# An antibody Fv against a nucleotidyltransferase domain

The starting design is an antibody Fv whose heavy-chain loops lie on a largely nonpolar patch of helix and strand, with its light chain against a neighboring, charged helix. Its target is a polymerase beta nucleotidyltransferase domain-containing protein from Thermoproteaceae. Every structure and outcome described here is computed, not measured.

Target: MRLVYRIDVETALERIRPILSKRRLAVLFGSALYSQEVHDIDILIDGRDLEEALRLAAELELAIRAPADVVPLELAPPCLVAEALAKGVIITADPDYLDGAAYLAVGQCQDLLLKLREVGIIL

Starting design: VH: QVQLVQSGAEVKKPGASVKVSCKASGYTSTYYSIHWVRQAPGQGLEWMGETRGNVSFTTYNEKFKGKATMTRDTSTSTAYMELSSLRSEDTAVYYCTIMGLKRQYFDYWGQGTLVTVSS VL: DIVMTQTPLSLSVTPGQPASISCRSSQSLVDYYGNNDLEWYLQKPGQSPKLLIYKASNRYSGVPDRFSGSGSGTDFTLKISRVEAEDVGVYYCFQNHLFPPTFGQGTKLEIK

Here is the predicted structure of the unmutated complex.
């Protein structure tokens, strides 16, 4: 069973920004940008440390009183990363890190989509 | 009410530079971005780049890297776009537009700034 | 870059008649959540562009219900059920699905 939470995104951002402020990258993405009623808040962060991501998710959950899903950028699908960086709310970023991550994710996503079209899985 | 007001029309000679301003007012969110869109005479719209409001991060369309420099003064809620080494093909109307917190669409547009480059 | 191709490029319509504008993208615009990242803008003569439709089919606040958007993936359509004189201008489709964001070439709508 998936509970639905009503979240004011501006309030949530105020509460979680101090927790994420020292990251090289933290981005709010996902359904919270399109609805006030969500199952969780999705956060993309720098790196590949899943254990750290899980600890951050627990800390964020306490701050916003709703579930949080923290995704390390290097462990995420490239098309998800590209979308999050293009359409998400950047909470904090090192500009050079963000630029490099965006360039790489877009290229990897386009390459994946091209390969899937070549084999006829997608149009 | 949200309003984007751009600086006035400019006439420049080739080789000069121009700096267009875009002042945003009436916006309640701190998480918005300012985008720049070009429209050459009689032609369509081209996305040039964006400056995100809560970080010092600017993303350029590759076509305009080296031509455009986009900056933002958060204390005055004003975005700037500077065009360098102007050529006749840079003659266009330049729009600023805003993408709010949810980053879904361009809901507010400036009135446009005509930059004319002629010898 | 995602290429956005509009047809027709020009359209002349008798007032009260329907109009239909097609937009085709070179790649799917379906995002990770199943939304179609396709917008329609109208630029009336001498004015800045104004948003009509977002997410392929949602009318922006204040847009008359004679405007409707449809389609998915790579093929999208804007329909005007009964064209009025105030609808003249250039219609653009737009994607912000993959960087860089791109517009279609525009479709000029005129009254006969």
């Amino acid at each position: 069973m998936r509970l639905v939470y009503r979240i004011d995104v501006e309030t949530a951002l105020e509460r979680i920004r101090p927790i994420l402020s020292k990251r090289r990258l933290a981005v709010l993405f996902g359904s919270a940008l399109y609805s006030q009623e969500v199952h969780d808040i999705d956060i993309l962060i720098d790196g590949r440390d899943l254990e750290e991501a899980l600890r951050l998710a627990a800390e964020l959950e306490l701050a916003i009183r709703a579930p949080a899903d923290v995704v390390p950028l290097e462990l995420a699908p490239p098309c998800l990363v590209a979308e999050a960086l293009a359409k998400g709310v950047i909470i904090t970023a090192d500009p050079d890190y963000l630029d490099g991550a965006a360039y790489l994710a877009v290229g990897q996503c386009q390459d994946l989509l091209l390969k899937l079209r070549e084999v006829g899985i997608i149009l | 009410q949200v309003q984007l007001v751009q600086s006035g029309a400019e006439v420049k000679k080739p080789g000069a530079s121009v700096k267009v301003s875009c002042k945003a007012s009436g916006y309640t969110s701190t998480y918005y971005s300012i985008h720049w869109v070009r429209q050459a005479p009689g032609q369509g719209l081209e996305w040039m780049g964006e400056t995100r409001g809560n970080v010092s991060f600017t993303t350029y369309n590759e076509k305009f890297k080296g031509k455009a420099t986009m900056t933002r003064d958060t204390s005055t809620s004003t975005a700037y776009m500077e065009l360098s080494s102007l050529r006749s093909e840079d003659t266009a109307v330049y729009y600023c537009t805003i993408m709010g917190l949810k980053r879904q669409y361009f809901d507010y547009w400036g009135q446009g700034t005509l930059v004319t480059v002629s010898s | 870059d995602i290429v956005m191709t509009q047809t027709p490029l020009s359209l002349s319509v008798t007032p009260g008649q329907p109009a239909s504008i097609s937009c085709r993208s070179s790649q799917s615009l379906v995002d990770y959540y199943g939304n179609n990242d396709l917008e329609w803008y109208l630029q009336k003569p001498g004015q800045s562009p104004k948003l009509l439709i977002y997410k392929a089919s949602n009318r922006y606040s204040g847009v008359p219900d004679r405007f409707s958007g449809s389609g998915s993936g790579t093929d999208f359509t804007l329909k005007i059920s009964r064209v009025e004189a105030e609808d003249v201008g250039v219609y653009y489709c737009f994607q912000n699905h993959l960087f860089p964001p791109t517009f279609g070439q525009g479709t000029k709508l005129e009254i006969k």

Numbering runs sequentially along each chain, and binder residues are labelled heavy-chain or light-chain.

## The CDR-H3 tip and CDR-L1

Round 1 tries heavy-chain Leu101→Trp, where leucine packs against target Val9, Glu10, Leu13 and Val89. The mutation ranks worse and is dropped. No reliable pose emerges, so the new contacts are unknown, but the indole may be too bulky here.

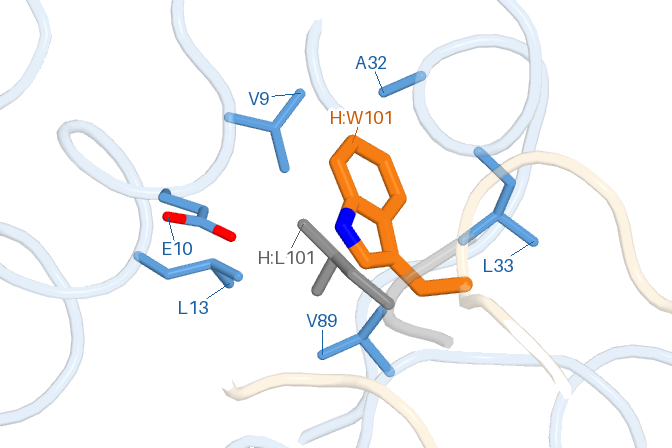
Heavy-chain Leu101→Trp near target Val9, Glu10, Leu13 and Val89, with the old side chain gray, the new one orange and the target blue. Dashes in these pictures mark polar contacts in a single prediction; only those that persist from model to model count as bonds in the text.

Round 2 replaces the same leucine with its isomer, heavy-chain Leu101→Ile. The ranking is about level, so the starting design stays. Isoleucine touches only target Glu10 and Val89, suggesting that a similarly sized aliphatic group suffices without reproducing every contact.

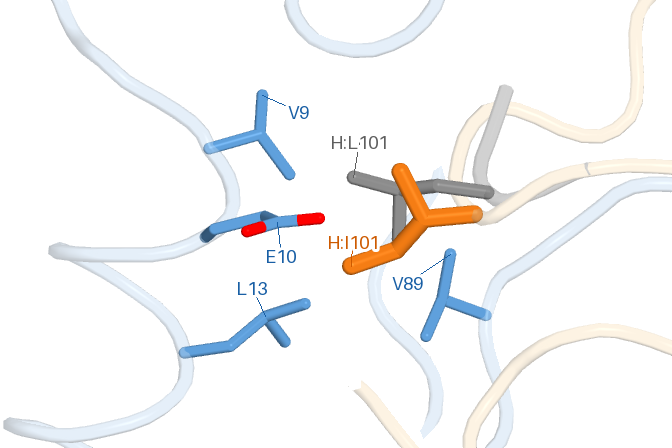
Heavy-chain Leu101→Ile beside target Val9, Glu10, Leu13 and Val89.

Round 3 makes light-chain Asp31→Ser, changing an aspartate that lies against the likewise negative target Glu83. The calculation favors it, and it becomes the best design so far. Serine only grazes Glu83, so relief of charge repulsion is the likely reason. Light-chain Lys55 also loses its close approach to target Lys87.

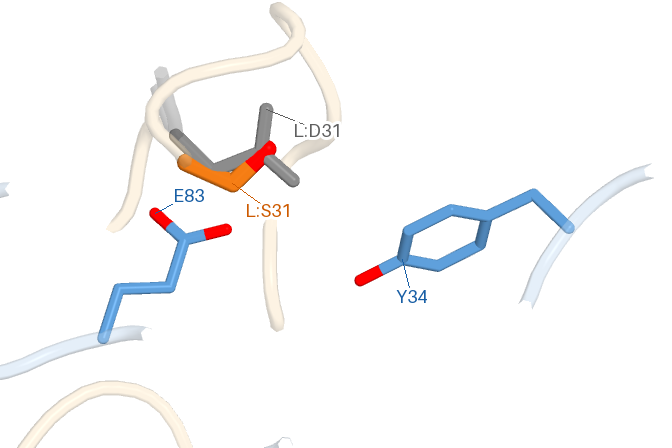
Light-chain Asp31→Ser with target Tyr34 and Glu83.

Round 4 combines heavy-chain Leu101→Val + light-chain Gln27→His + light-chain Asp37→Glu. Beforehand, the leucine touches target Val9 and Val89, the glutamine meets target Gln110, and the aspartate is near Glu83. The ranking hardly moves, and none is kept. Valine contacts target Glu10, histidine brushes target Arg117, and glutamate leaves the like-charge pairing with Glu83 unresolved.

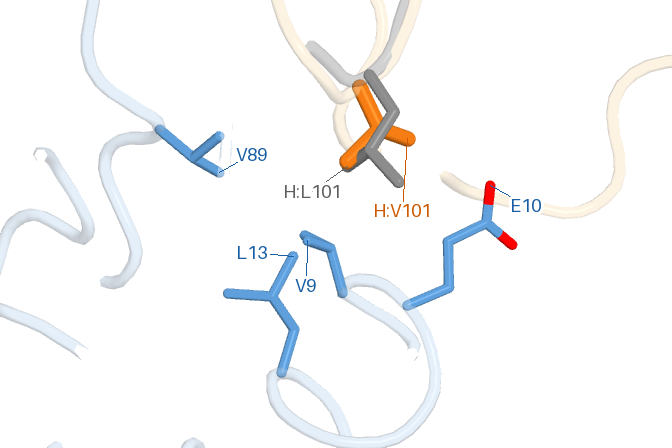
Heavy-chain Leu101→Val among target Val9, Glu10, Leu13 and Val89.

## CDR-H2 and the loops around it

Round 5 tests heavy-chain Phe57→Trp, where the phenyl ring rests on target Pro95 and Leu98. This ranks better and is carried forward. Tryptophan packs on target Ile90, Leu98 and Ala102 and hydrogen-bonds to Asp99. A broader ring with an NH donor plausibly suits this nonpolar patch with an acidic rim.

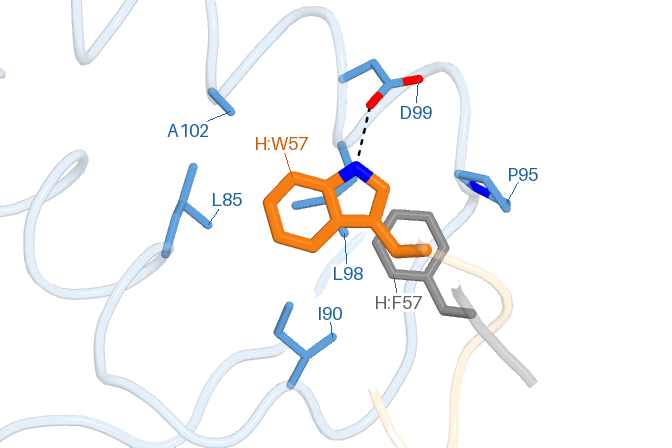
Heavy-chain Phe57→Trp with target Ile90, Pro95, Leu98, Asp99 and Ala102.

Round 6 joins heavy-chain Arg103→Asn + light-chain Tyr32→Phe + light-chain Leu98→Ser. The arginine hydrogen-bonds to the backbone of target Ala86 and Gly88 and packs on Lys87 and Gly88. The tyrosine contacts target Leu80 and bonds through its backbone to Glu83, while the leucine skims target Leu113. The set is disfavored and discarded. Asparagine makes a backbone-to-backbone bond with target Leu33, phenylalanine preserves the tyrosine's contacts, and serine finds no steady partner. Losing the arginine's bonds may be costly, though no mutation is isolated.

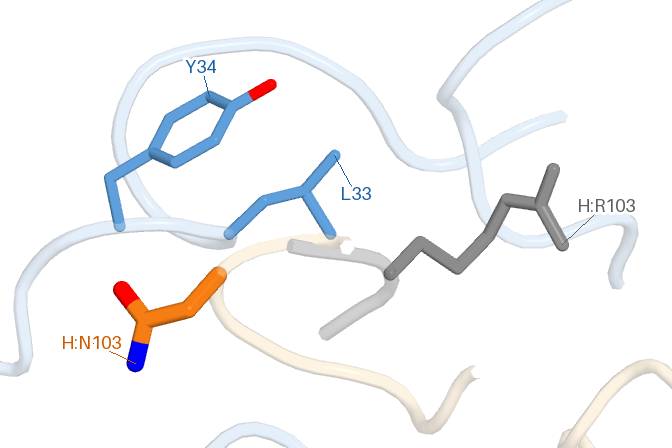
Heavy-chain Arg103→Asn near target Leu33 and Tyr34, with the old binder laid onto the new pose.

Round 7 brings heavy-chain Thr30→Lys + heavy-chain Lys102→Leu + light-chain Pro100→Thr. Thr30 scarcely reaches target Arg17, Lys102 packs on target Val9 and Leu33, and Pro100 has no lasting contact. The result ranks far better, and all three enter the best design so far.

Leucine keeps the Val9 and Leu33 contacts, perhaps suiting these nonpolar partners better than a charged side chain does. Yet the new lysine sits near the like charge of Arg17, and the new threonine makes no steady contact. Elsewhere, light-chain Tyr32 gains packing on target Cys79 and Glu83, and light-chain Leu98 on target Ala82. The credit belongs to the combination.

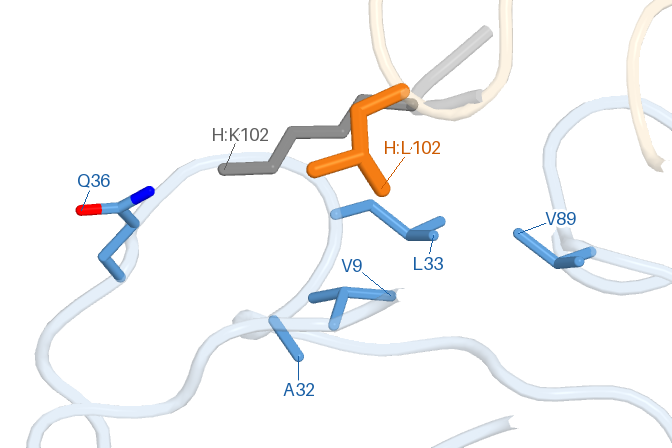
Heavy-chain Lys102→Leu beside target Val9, Leu33 and Val89.

## Around the target's strand and flanking helices

Round 8 pairs heavy-chain Arg52→Lys + light-chain Asp37→Met. The arginine bonds to the backbone of target Leu85 and Ala86 and packs on Ile90. The aspartate forms a salt bridge with target Lys87 while lying near Glu83. The calculation shows no real preference, so neither is adopted. Lysine retains the Ala86 bond and Ile90 packing, and methionine lightly touches target Tyr34 and Lys87. Removing an attraction and a repulsion together may roughly cancel.

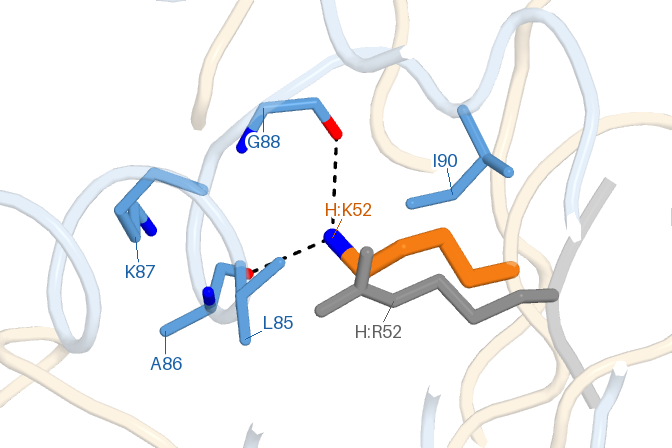
Heavy-chain Arg52→Lys with target Leu85, Ala86, Gly88 and Ile90.

Round 9 applies heavy-chain Tyr31→Arg + heavy-chain Trp57→Leu + light-chain Asp37→Phe. The tyrosine lies on target Leu13 and Val89, the tryptophan engages Ile90, Leu98, Asp99 and Ala102, and the aspartate sits by Lys87 and Glu83. This variant ranks worse and is set aside. Arginine touches Leu13 and forms a salt bridge with target Glu10, but approaches positive Arg17. Leucine keeps only the Leu98 contact, and phenylalanine packs on target Tyr34 and Lys87. Losing the indole is a plausible cost, given round 5, but the others may contribute.

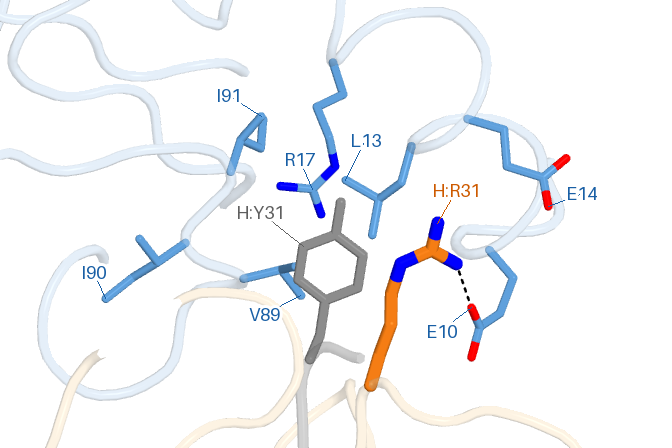
Heavy-chain Tyr31→Arg near target Glu10, Leu13, Arg17 and Val89.

Round 10 takes heavy-chain Arg52→Lys alone, again replacing the contacts with target Leu85, Ala86 and Ile90. It ranks about the same, and arginine stays. Lysine holds just the backbone bond to Ala86, hinting that a long, positive donor is enough.

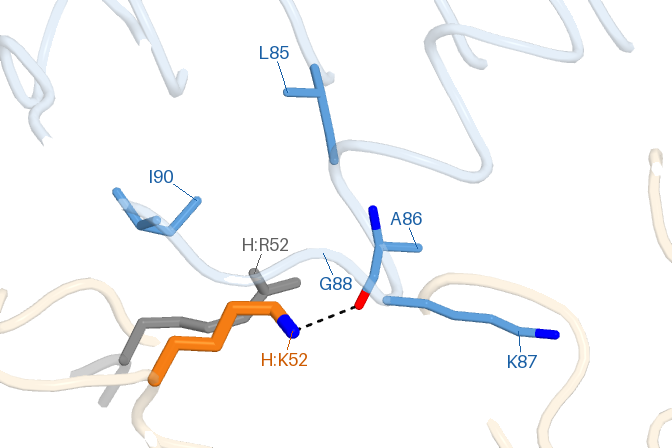
Heavy-chain Arg52→Lys beside target Leu85, Ala86 and Ile90.

In round 11, heavy-chain Tyr31→Asn removes the ring lying on target Leu13 and Val89. The calculation is indifferent, so tyrosine remains. Asparagine still touches Val89 and hydrogen-bonds to target Glu10, which may compensate for the lost packing.

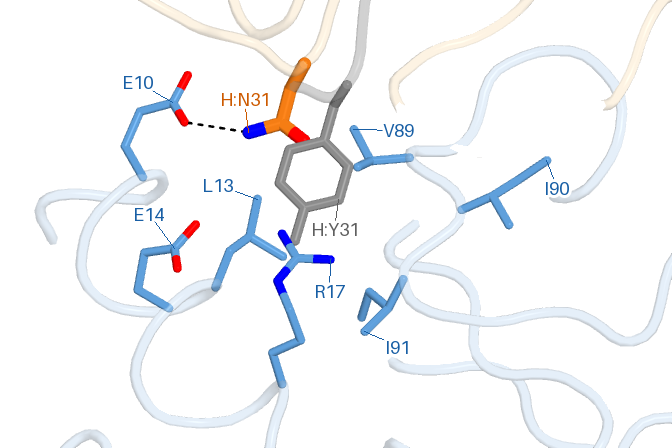
Heavy-chain Tyr31→Asn with target Glu10, Leu13 and Val89.

Round 12 tries heavy-chain Val55→Ile, where valine sits on target Ile90 and Thr92. With the ranking essentially unchanged, it is not retained. Isoleucine meets the same residues, so its extra carbon apparently adds little.

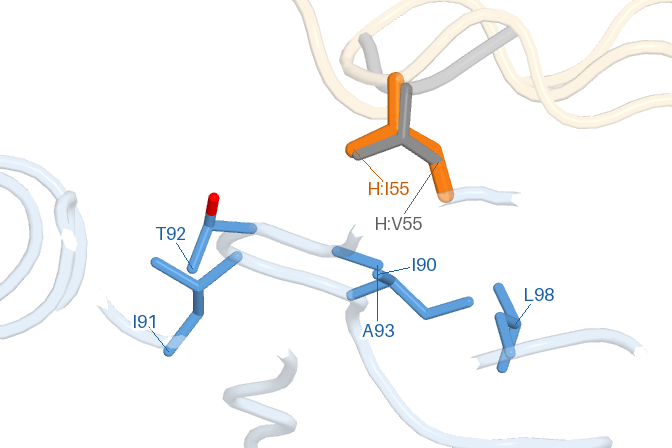
Heavy-chain Val55→Ile against target Ile90 and Thr92.

Round 13 makes heavy-chain Arg52→Ile, at the residue that bonds to the backbone of target Leu85 and Ala86 and packs on Ile90. The calculation disfavors it, and arginine is kept. Isoleucine still packs on Ile90 but cannot donate side-chain hydrogen bonds. Since lysine is tolerated, donation to the target backbone seems to be what matters.

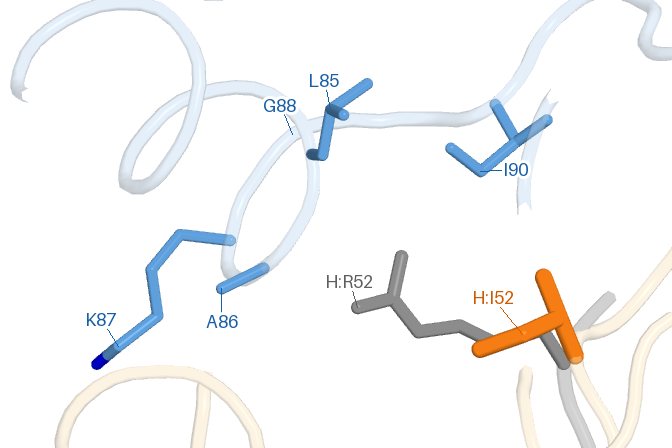
Heavy-chain Arg52→Ile near target Leu85, Ala86 and Ile90.

## The interface margins and target Glu83

Round 14 couples heavy-chain Gly53→Met + light-chain His97→Leu, where neither original residue steadily touches the target. The pair ranks better and joins the best design so far. Methionine has no stable contact either, and leucine only brushes target Glu83 and Lys87. Heavy-chain Arg52 gains a bond to the backbone of target Gly88, while heavy-chain Asn54 loses one to that of Ile91. These contacts do not clearly explain the gain.

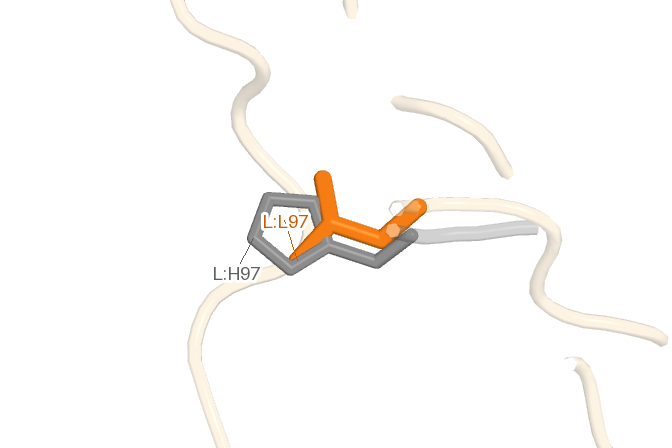
Light-chain His97→Leu, with no target residue close enough to be drawn.

Round 15 tests light-chain Ser31→Leu, where serine just grazes target Glu83. The two rank about equally, and serine stays. Leucine packs on Glu83, and light-chain Tyr33 gains contacts while light-chain Tyr32 loses its packing on Glu83. Together with round 3, this suggests that avoiding negative charge matters more here than size.

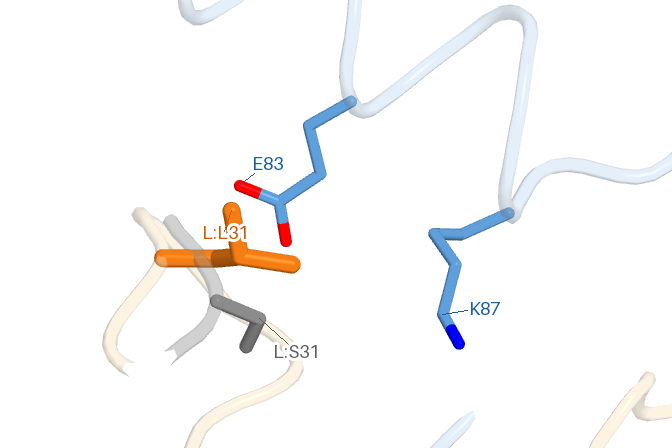
Light-chain Ser31→Leu with target Glu83 and Lys87.

## What the target wants from a binder

The overall best is the round 14 design, which ranks far better than the start and has a confidently predicted interface. It carries heavy-chain Thr30→Lys + Gly53→Met + Phe57→Trp + Lys102→Leu and light-chain Asp31→Ser + His97→Leu + Pro100→Thr.

Final design: VH: QVQLVQSGAEVKKPGASVKVSCKASGYTSKYYSIHWVRQAPGQGLEWMGETRMNVSWTTYNEKFKGKATMTRDTSTSTAYMELSSLRSEDTAVYYCTIMGLLRQYFDYWGQGTLVTVSS VL: DIVMTQTPLSLSVTPGQPASISCRSSQSLVSYYGNNDLEWYLQKPGQSPKLLIYKASNRYSGVPDRFSGSGSGTDFTLKISRVEAEDVGVYYCFQNLLFTPTFGQGTKLEIK

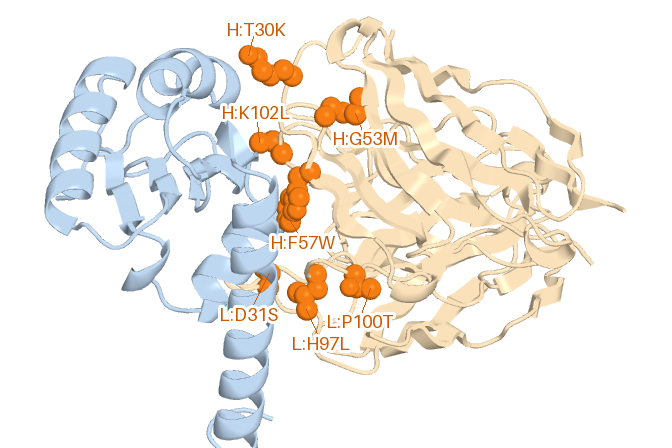
The whole final complex, with the target pale blue, the binder pale orange and side chains that differ from the start as orange spheres.

In the heavy chain, the predictions favor tryptophan at 57, covering target Ile90, Leu98 and Ala102 and bonding to Asp99. They favor a long, positive donor at 52 for the target backbone around Ala86, and a medium aliphatic residue at 101 near target Val9 and Val89. Heavy-chain Leu102 on target Leu33 and heavy-chain Arg103 by target Ala86 are supported only by combined mutations. Heavy-chain 31 accepts tyrosine or asparagine, and 55 valine or isoleucine.

In the light chain, the predictions favor an uncharged residue at 31, beside target Glu83. Light-chain Tyr32, Tyr33, Leu98 and Phe99 pack along the target helix that bears Glu83, though none is tested alone.

The calculations argue against tryptophan at heavy-chain 101, a nonpolar replacement for heavy-chain Arg52, and aspartate at light-chain 31.